# Fitting a nanobody to an acidic, aromatic surface

A surface that mixes carboxylates with exposed aromatic rings sets a binder two tasks: covering the rings, and accommodating negative charges that are costly to strip of water. The target here, a ribonuclease inhibitor-like protein from Scomber japonicus, offered such a site across its strands and loops.

Target sequence: MSEEVLDEFNLEDLYDCGLSETHCEVLASALKSNPHLTHLDLTNNKLSDSSVKRLSAGLESPNCGLKTLILVDCGVSETHCEVLASALKSNPHLTHLDLSWNKLSDSSVKRLSAGLESPNCRLETLILFGCSLSKISCDYLASALKANPSHLRELNLSYNSLQDSDMN

Starting nanobody: QVQLVESGGGLVQAGGSLRLSCAASGSSFGFRYMGWYRQAPGKQRDFLAVIYPEKPTKYADSVKGRFTISRDNAKNTAYLQMNSLKVEDTAVYYCAAWEYFGIPLDYWGQGTQVTVSS

Predicted structure:
Amino acid sequence: MSEEVLDEFNLEDLYDCGLSETHCEVLASALKSNPHLTHLDLTNNKLSDSSVKRLSAGLESPNCGLKTLILVDCGVSETHCEVLASALKSNPHLTHLDLSWNKLSDSSVKRLSAGLESPNCRLETLILFGCSLSKISCDYLASALKANPSHLRELNLSYNSLQDSDMN
Amino acid sequence: QVQLVESGGGLVQAGGSLRLSCAASGSSFGFRYMGWYRQAPGKQRDFLAVIYPEKPTKYADSVKGRFTISRDNAKNTAYLQMNSLKVEDTAVYYCAAWEYFGIPLDYWGQGTQVTVSS
Repeated sequence: MSEEVLDEFNLEDLYDCGLSETHCEVLASALKSNPHLTHLDLTNNKLSDSSVKRLSAGLESPNCGLKTLILVDCGVSETHCEVLASALKSNPHLTHLDLSWNKLSDSSVKRLSAGLESPNCRLETLILFGCSLSKISCDYLASALKANPSHLRELNLSYNSLQDSDMN
Repeated sequence: QVQLVESGGGLVQAGGSLRLSCAASGSSFGFRYMGWYRQAPGKQRDFLAVIYPEKPTKYADSVKGRFTISRDNAKNTAYLQMNSLKVEDTAVYYCAAWEYFGIPLDYWGQGTQVTVSS
């Protein structure tokens, strides 16, 4: 029932929807039970730590077929990055992650980098446009990419107050 | 094939205003994000503004408070209102569109020249 309802909705229609913990529970259930749910765009839904923890069981599920996860301007916290790192370690289908316009602390990026280092991480595209990244964060990302170099094809760190030398 | 056509460029004195338009057409214009970039001679394209579905907008710091992005989904058109123009704003202005923000863009307009004289 809930799977059929979510299949009828275009998940791109969830952007700016005021998503609650209850909605995140439904999404997690859908991710566990529907391997055809390959795209999830939650842009401009300010997700609480508790909401993202509810999603984590779905994102980590072996039946999760999610390839693209868009969390643009979602108030991403260190806790969100822990969940995302766990998802990257658990879900080899996830190839595209967009975290643009989330102010990311060095500790958040460190958490995310632990997921990027995993041999099970198959991410091809990582977008961190406008995330207020520091040089320390870029060092974490560079280290992670050296440890797992074979899949990432696109890395967008534009508009982060970084100088070009910070990225070379 | 998606087509993006910019218009509204031209010559303007410093302190003046221009409004750029970007009309989108093609087999399926349903992009969630539209944006504007500019490129001065000999420089890389610089991000200016993006508009998300419905309302949220983001701007480069260099243009905050002077430029406003908007869209009319019924007309499949994005706008860039540029106020308090400076000589440094002289560039070719490009419209861009995406289904998912941050995916490399294959849909650019031809560009429209904006020249700001002192």

All structures were computed, and whether a mutation strengthened, weakened or maintained binding was likewise calculated rather than measured. Numbering runs sequentially along each chain, without an antibody scheme. Each step was compared with the baseline, the best design up to that point.

## CDR1, CDR3 and their neighbours

Step 1 made Arg32Phe in the binder's CDR1, where the arginine formed a salt bridge with the target's Asp13. The variant was predicted to bind far worse. No reliable pose emerged, plausibly because a neutral ring could not compensate the acidic surroundings.

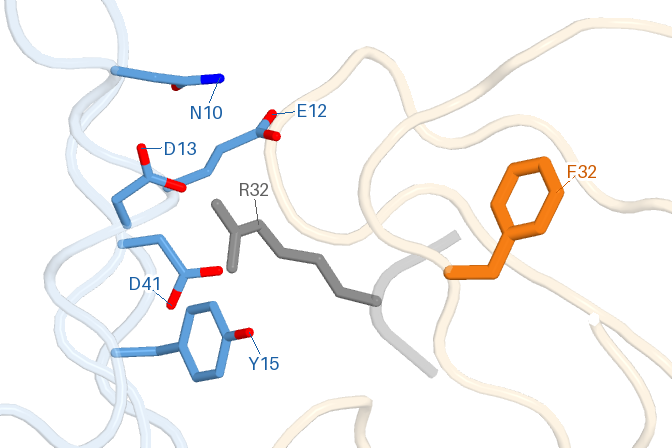
Arg32Phe near the target's Glu12, Asp13 and Asp41, with the old side chain gray, the new one orange and target residues blue. Only one of the repeated predictions is pictured each time, with dashes for its possible hydrogen bonds; the description keeps to bonds found in a majority of the models.

Step 2, Phe101Leu, replaced a CDR3 ring that rested against the target's Phe129. It was predicted to impair binding. The complex could not be modelled with confidence, but leucine probably offered less packing surface than the flat ring.

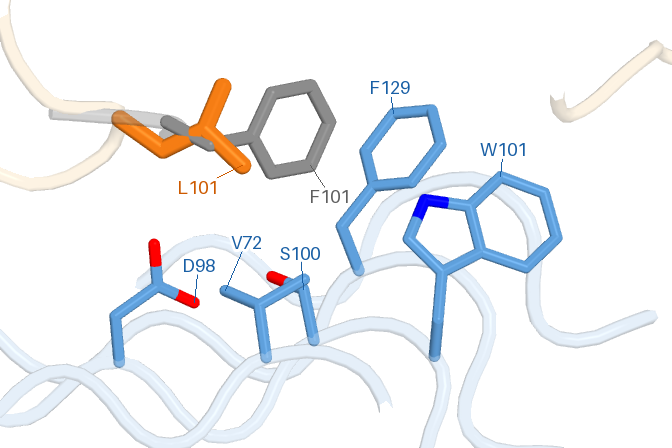
Phe101Leu near the target's Trp101 and Phe129.

Step 3 combined Arg32Asn + Tyr59Trp, changing the partner of the target's Asp13 and a CDR2 tyrosine that grazed its Trp101 and Tyr159. This was a much poorer predicted binder, with an uncertain pose. Losing the positive charge again was a plausible cause, although the two mutations could not be separated.

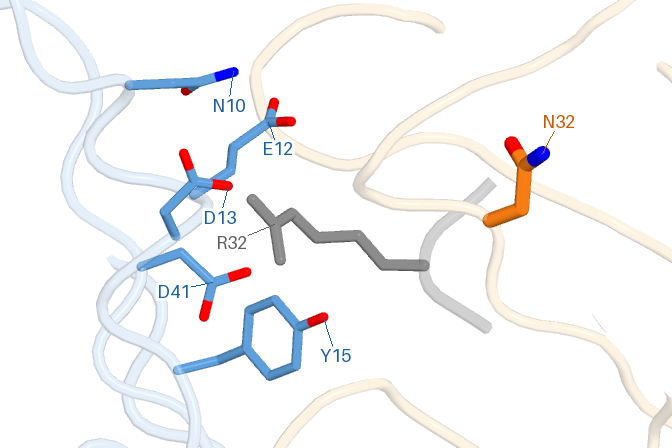
Arg32Asn near the target's Glu12, Asp13 and Asp41.

In step 4, Gly102Asp added a side chain where CDR3 lightly brushed the target's Ile127 and Asn156. It was predicted to impair binding severely, and no dependable pose was found. The carboxylate may have been repelled by the target's Asp98, or the loop may have needed glycine's flexibility.

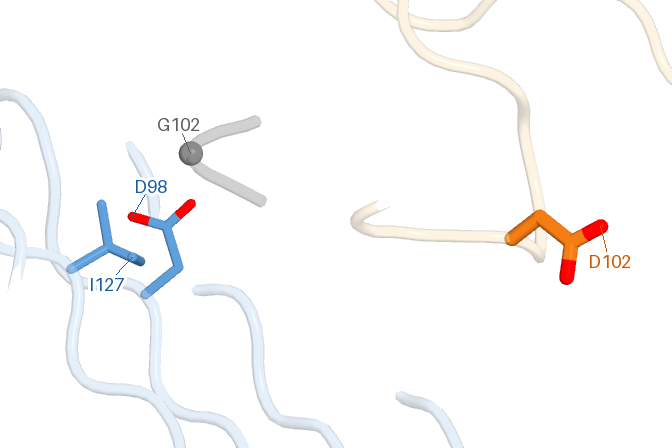
Gly102Asp near the target's Asp98 and Ile127.

Step 5 paired Pro56Leu + Tyr100Arg. The CDR2 proline had packed against the target's Asn44, and the CDR3 tyrosine against its His39 and Ile70. The pair was predicted to bind far better and became the baseline. Leu56 only skimmed the target's Thr43, Asn44, Val72 and Asp73, and Arg100 held no stable contact, while the binder's Tyr52 gained packing against the target's Trp101. Added positive charge or a resettled CDR2 might have helped, but neither mutation could be credited alone.

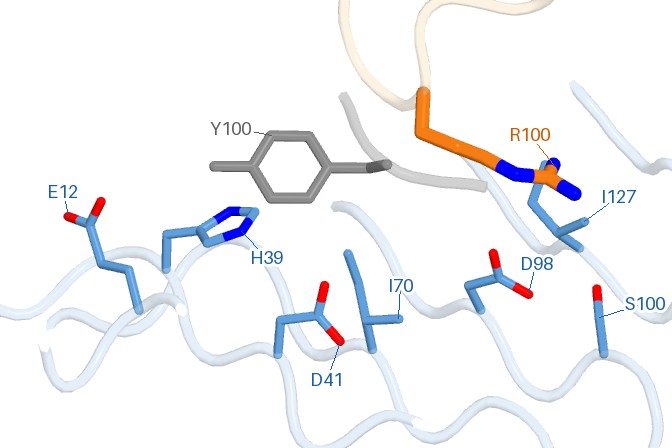
Tyr100Arg near the target's Glu12, His39, Asp41 and Ile70.

Step 6 tried Arg32Lys. The arginine now hydrogen-bonded to the target's Tyr15 and formed a salt bridge with its Asp41. Predicted binding was essentially unchanged, and the baseline stood. Lys32 found no lasting partner, while the binder's Arg100 gained a hydrogen bond to the target's His96. Alongside the neutral replacements, this suggested that charge at position 32 mattered more than any particular bridge.

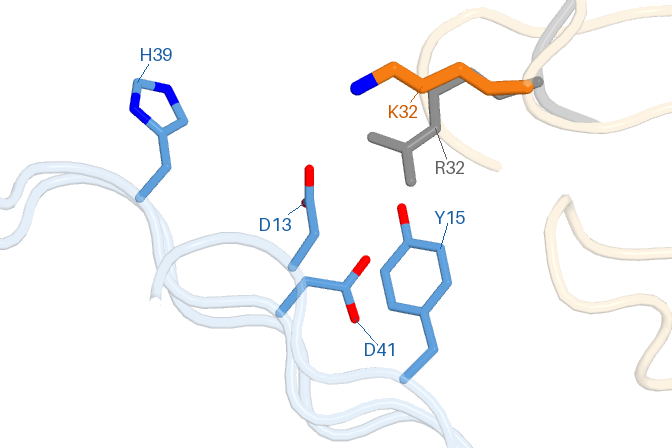
Arg32Lys near the target's Asp13, Tyr15 and Asp41.

In step 7, Phe101Tyr added a hydroxyl to a ring that now lay against the target's Thr68 and Ile70. The variant was predicted to bind about equally well and was not kept. In a shifted pose, Tyr101 packed against the target's Glu12 and His39 and hydrogen-bonded to Glu12. The binder's Arg32 reached the target's Ile70 and Arg100 paired with its Asp13, but the binder's Asp106 approached the like-charged Glu154, perhaps offsetting the gains.

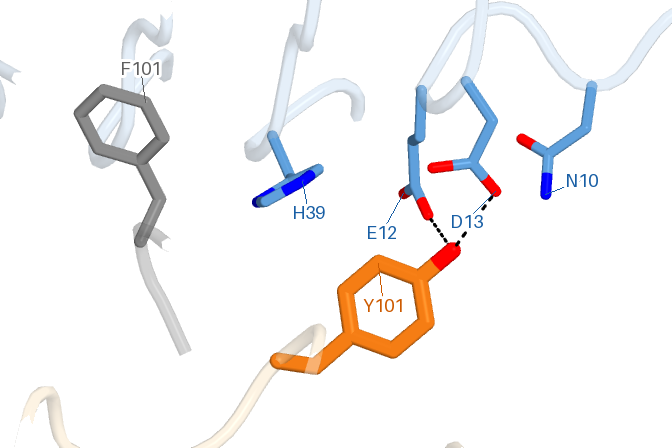
Phe101Tyr near the target's Glu12, Asp13 and His39, with the old binder laid onto the new pose.

## CDR2 and the target's loops

Step 8, Leu56Ser, shortened the side chain that skimmed the target's Thr43, Asn44, Val72 and Asp73. It was predicted to bind much worse, and its placement was uncertain. The leucine's light contacts hardly explained so large a loss, though nonpolar bulk may have sheltered this patch or supported the loop.

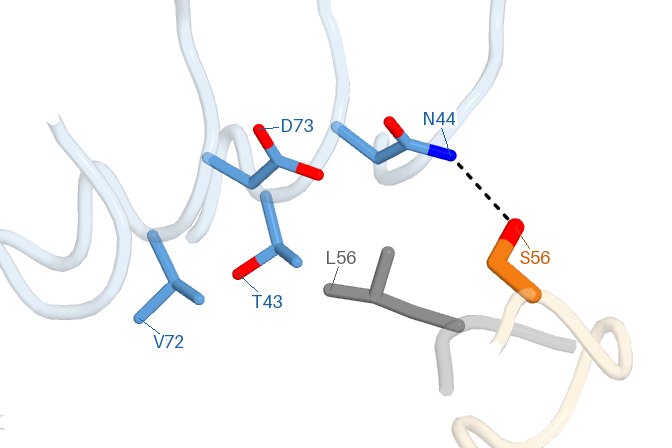
Leu56Ser near the target's Thr43, Asn44, Val72 and Asp73.

Step 9 made Tyr52Met. The tyrosine packed against the target's Val72 and Trp101 and hydrogen-bonded to the latter. The result was a poorer predicted binder. Methionine kept only a glancing contact with Val72, suggesting that a flexible nonpolar chain could not replace the ring and its hydrogen bond.

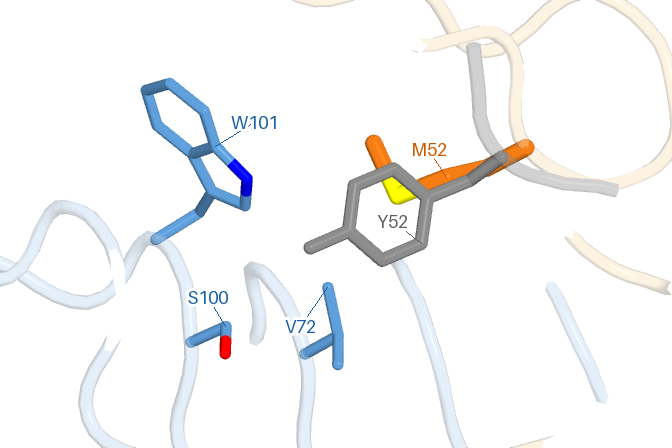
Tyr52Met near the target's Val72, Ser100 and Trp101.

Step 10, Tyr52Arg + Arg100Ser, changed the same tyrosine along with the CDR3 arginine, which still lacked a stable partner. Together they were predicted to impair binding greatly, leaving no credible pose. Loss of the ring was a likely contributor, but removing the charge from position 100 could also have mattered.

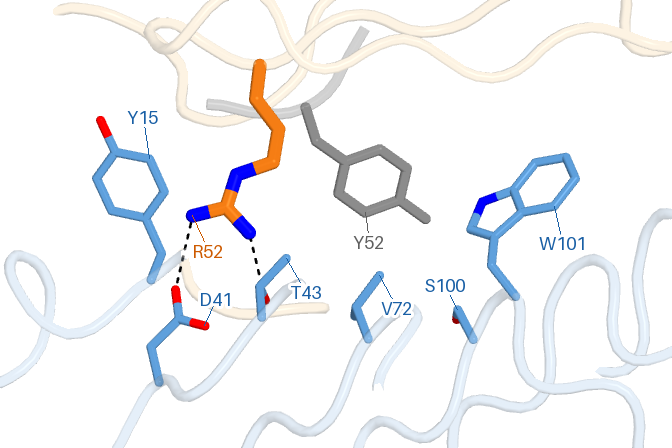
Tyr52Arg near the target's Thr43, Val72 and Trp101.

## The base of CDR3

Step 11 made Trp98Lys at a binder position with no persistent target contact. It was predicted to improve binding and was carried forward. Lys98 made no steady contact either, but the pose moved: the binder's Arg32 packed against the target's Ile70 and bridged to its Asp98, while the binder's Lys58 lost its packing against Asp73. The benefit seemed indirect, perhaps through longer-range attraction to the acidic surface or a reshaped CDR3.

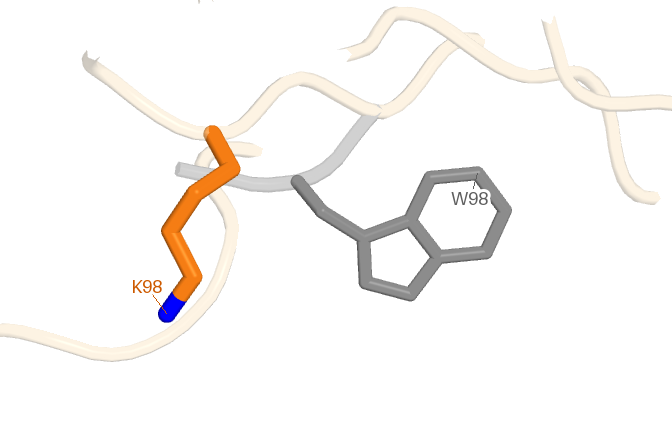
Trp98Lys, with no target residue close enough to be drawn.

## Around the tip of CDR2

In step 12, Leu56Tyr enlarged a side chain that now rested on the target's Asn44. The variant was predicted to bind worse. Tyr56 retained that contact and added packing and a hydrogen bond with the target's Asp73, so the contacts did not explain the decline. Given the serine result, a medium-sized nonpolar residue seemed to suit this position.

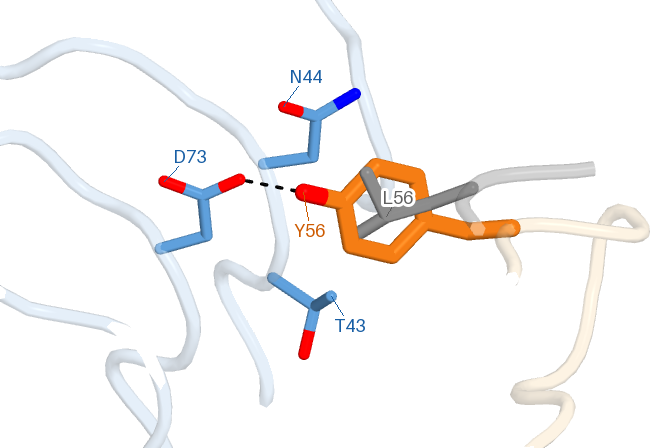
Leu56Tyr near the target's Thr43, Asn44 and Asp73.

Step 13, Glu54Gly, removed an acidic side chain that packed against the target's Tyr15. This was a better predicted binder and became the baseline. Gly54 only brushed the target's Tyr15 and Asp16, but the binder's Lys55 gained a backbone hydrogen bond to Asp16, and Lys58 packed against Asp73 again. Relief of charge repulsion, or a more pliable turn, probably let the loop settle.

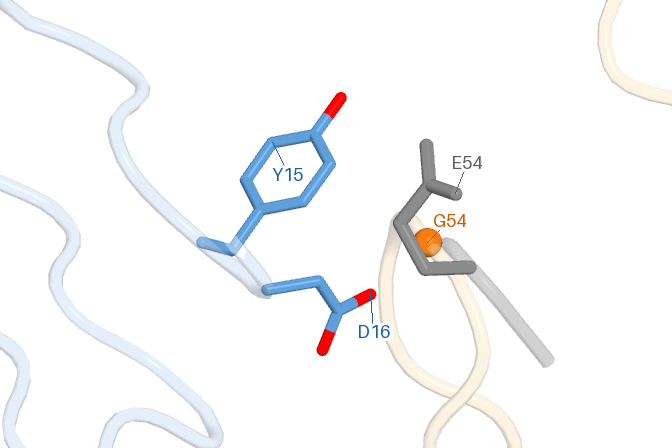
Glu54Gly near the target's Tyr15 and Asp16.

Step 14 tried Pro53Ile at another contact with the target's Tyr15. It was predicted to leave binding much the same and was not adopted. Isoleucine preserved the packing, although the binder's Arg100 lost a salt bridge it had by then formed with the target's Glu12. Either nonpolar side chain apparently served against this ring.

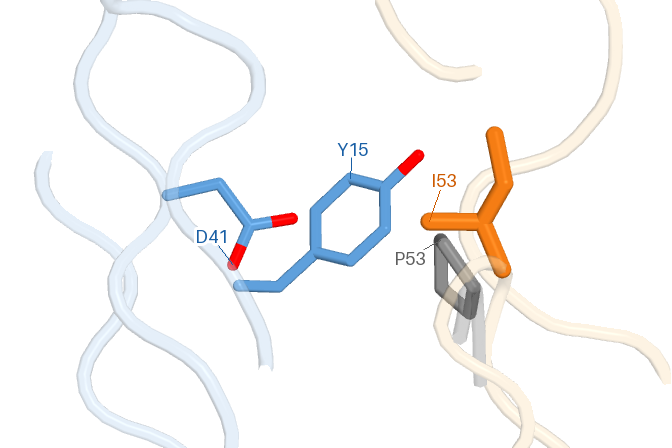
Pro53Ile near the target's Tyr15 and Asp41.

Step 15 combined Tyr52Gln + Phe101Leu. The tyrosine packed against the target's Thr43, Val72 and Trp101, hydrogen-bonding to the last, while the phenylalanine lay against its His39. The variant was predicted to bind far worse and gave no trustworthy pose. Removing both rings probably cost too much packing, consistent with the earlier losses at each position.

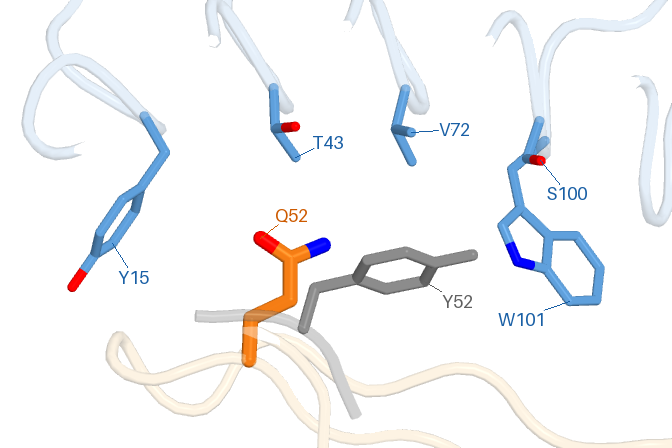
Tyr52Gln near the target's Thr43, Val72 and Trp101.

## The whole interface

The best design came from step 13 and carried Glu54Gly + Pro56Leu + Trp98Lys + Tyr100Arg. It was predicted to bind far better than the start, with a confidently modelled interface.

Final nanobody: QVQLVESGGGLVQAGGSLRLSCAASGSSFGFRYMGWYRQAPGKQRDFLAVIYPGKLTKYADSVKGRFTISRDNAKNTAYLQMNSLKVEDTAVYYCAAKERFGIPLDYWGQGTQVTVSS

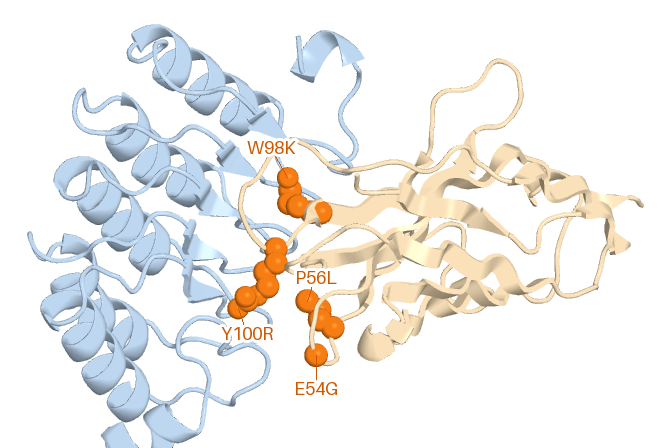
The final complex, with the target pale blue, the binder pale orange and side chains that differ from the start as orange spheres.

The predictions favored positive charge facing the target's acids. In the final model, the binder's Arg32, Lys58, Lys98 and Arg100 paired respectively with the target's Asp98, Asp73, Glu154, and Glu12 plus Asp13. Several of these partners changed between models, so overall charge complementarity looked more dependable than individual bridges.

They also favored rings at binder positions 52 and 101: tyrosine against the target's Val72 and Trp101, and phenylalanine or tyrosine near its His39. Leucine suited binder position 56, glycine 54, and proline or isoleucine 53. The binder's Phe47, never varied, covered the target's Trp101, Phe129 and Tyr159.

The predictions argued against neutralizing binder position 32, placing acids at 54 or 102, giving up either ring, and replacing Leu56 with a small polar or bulky aromatic side chain.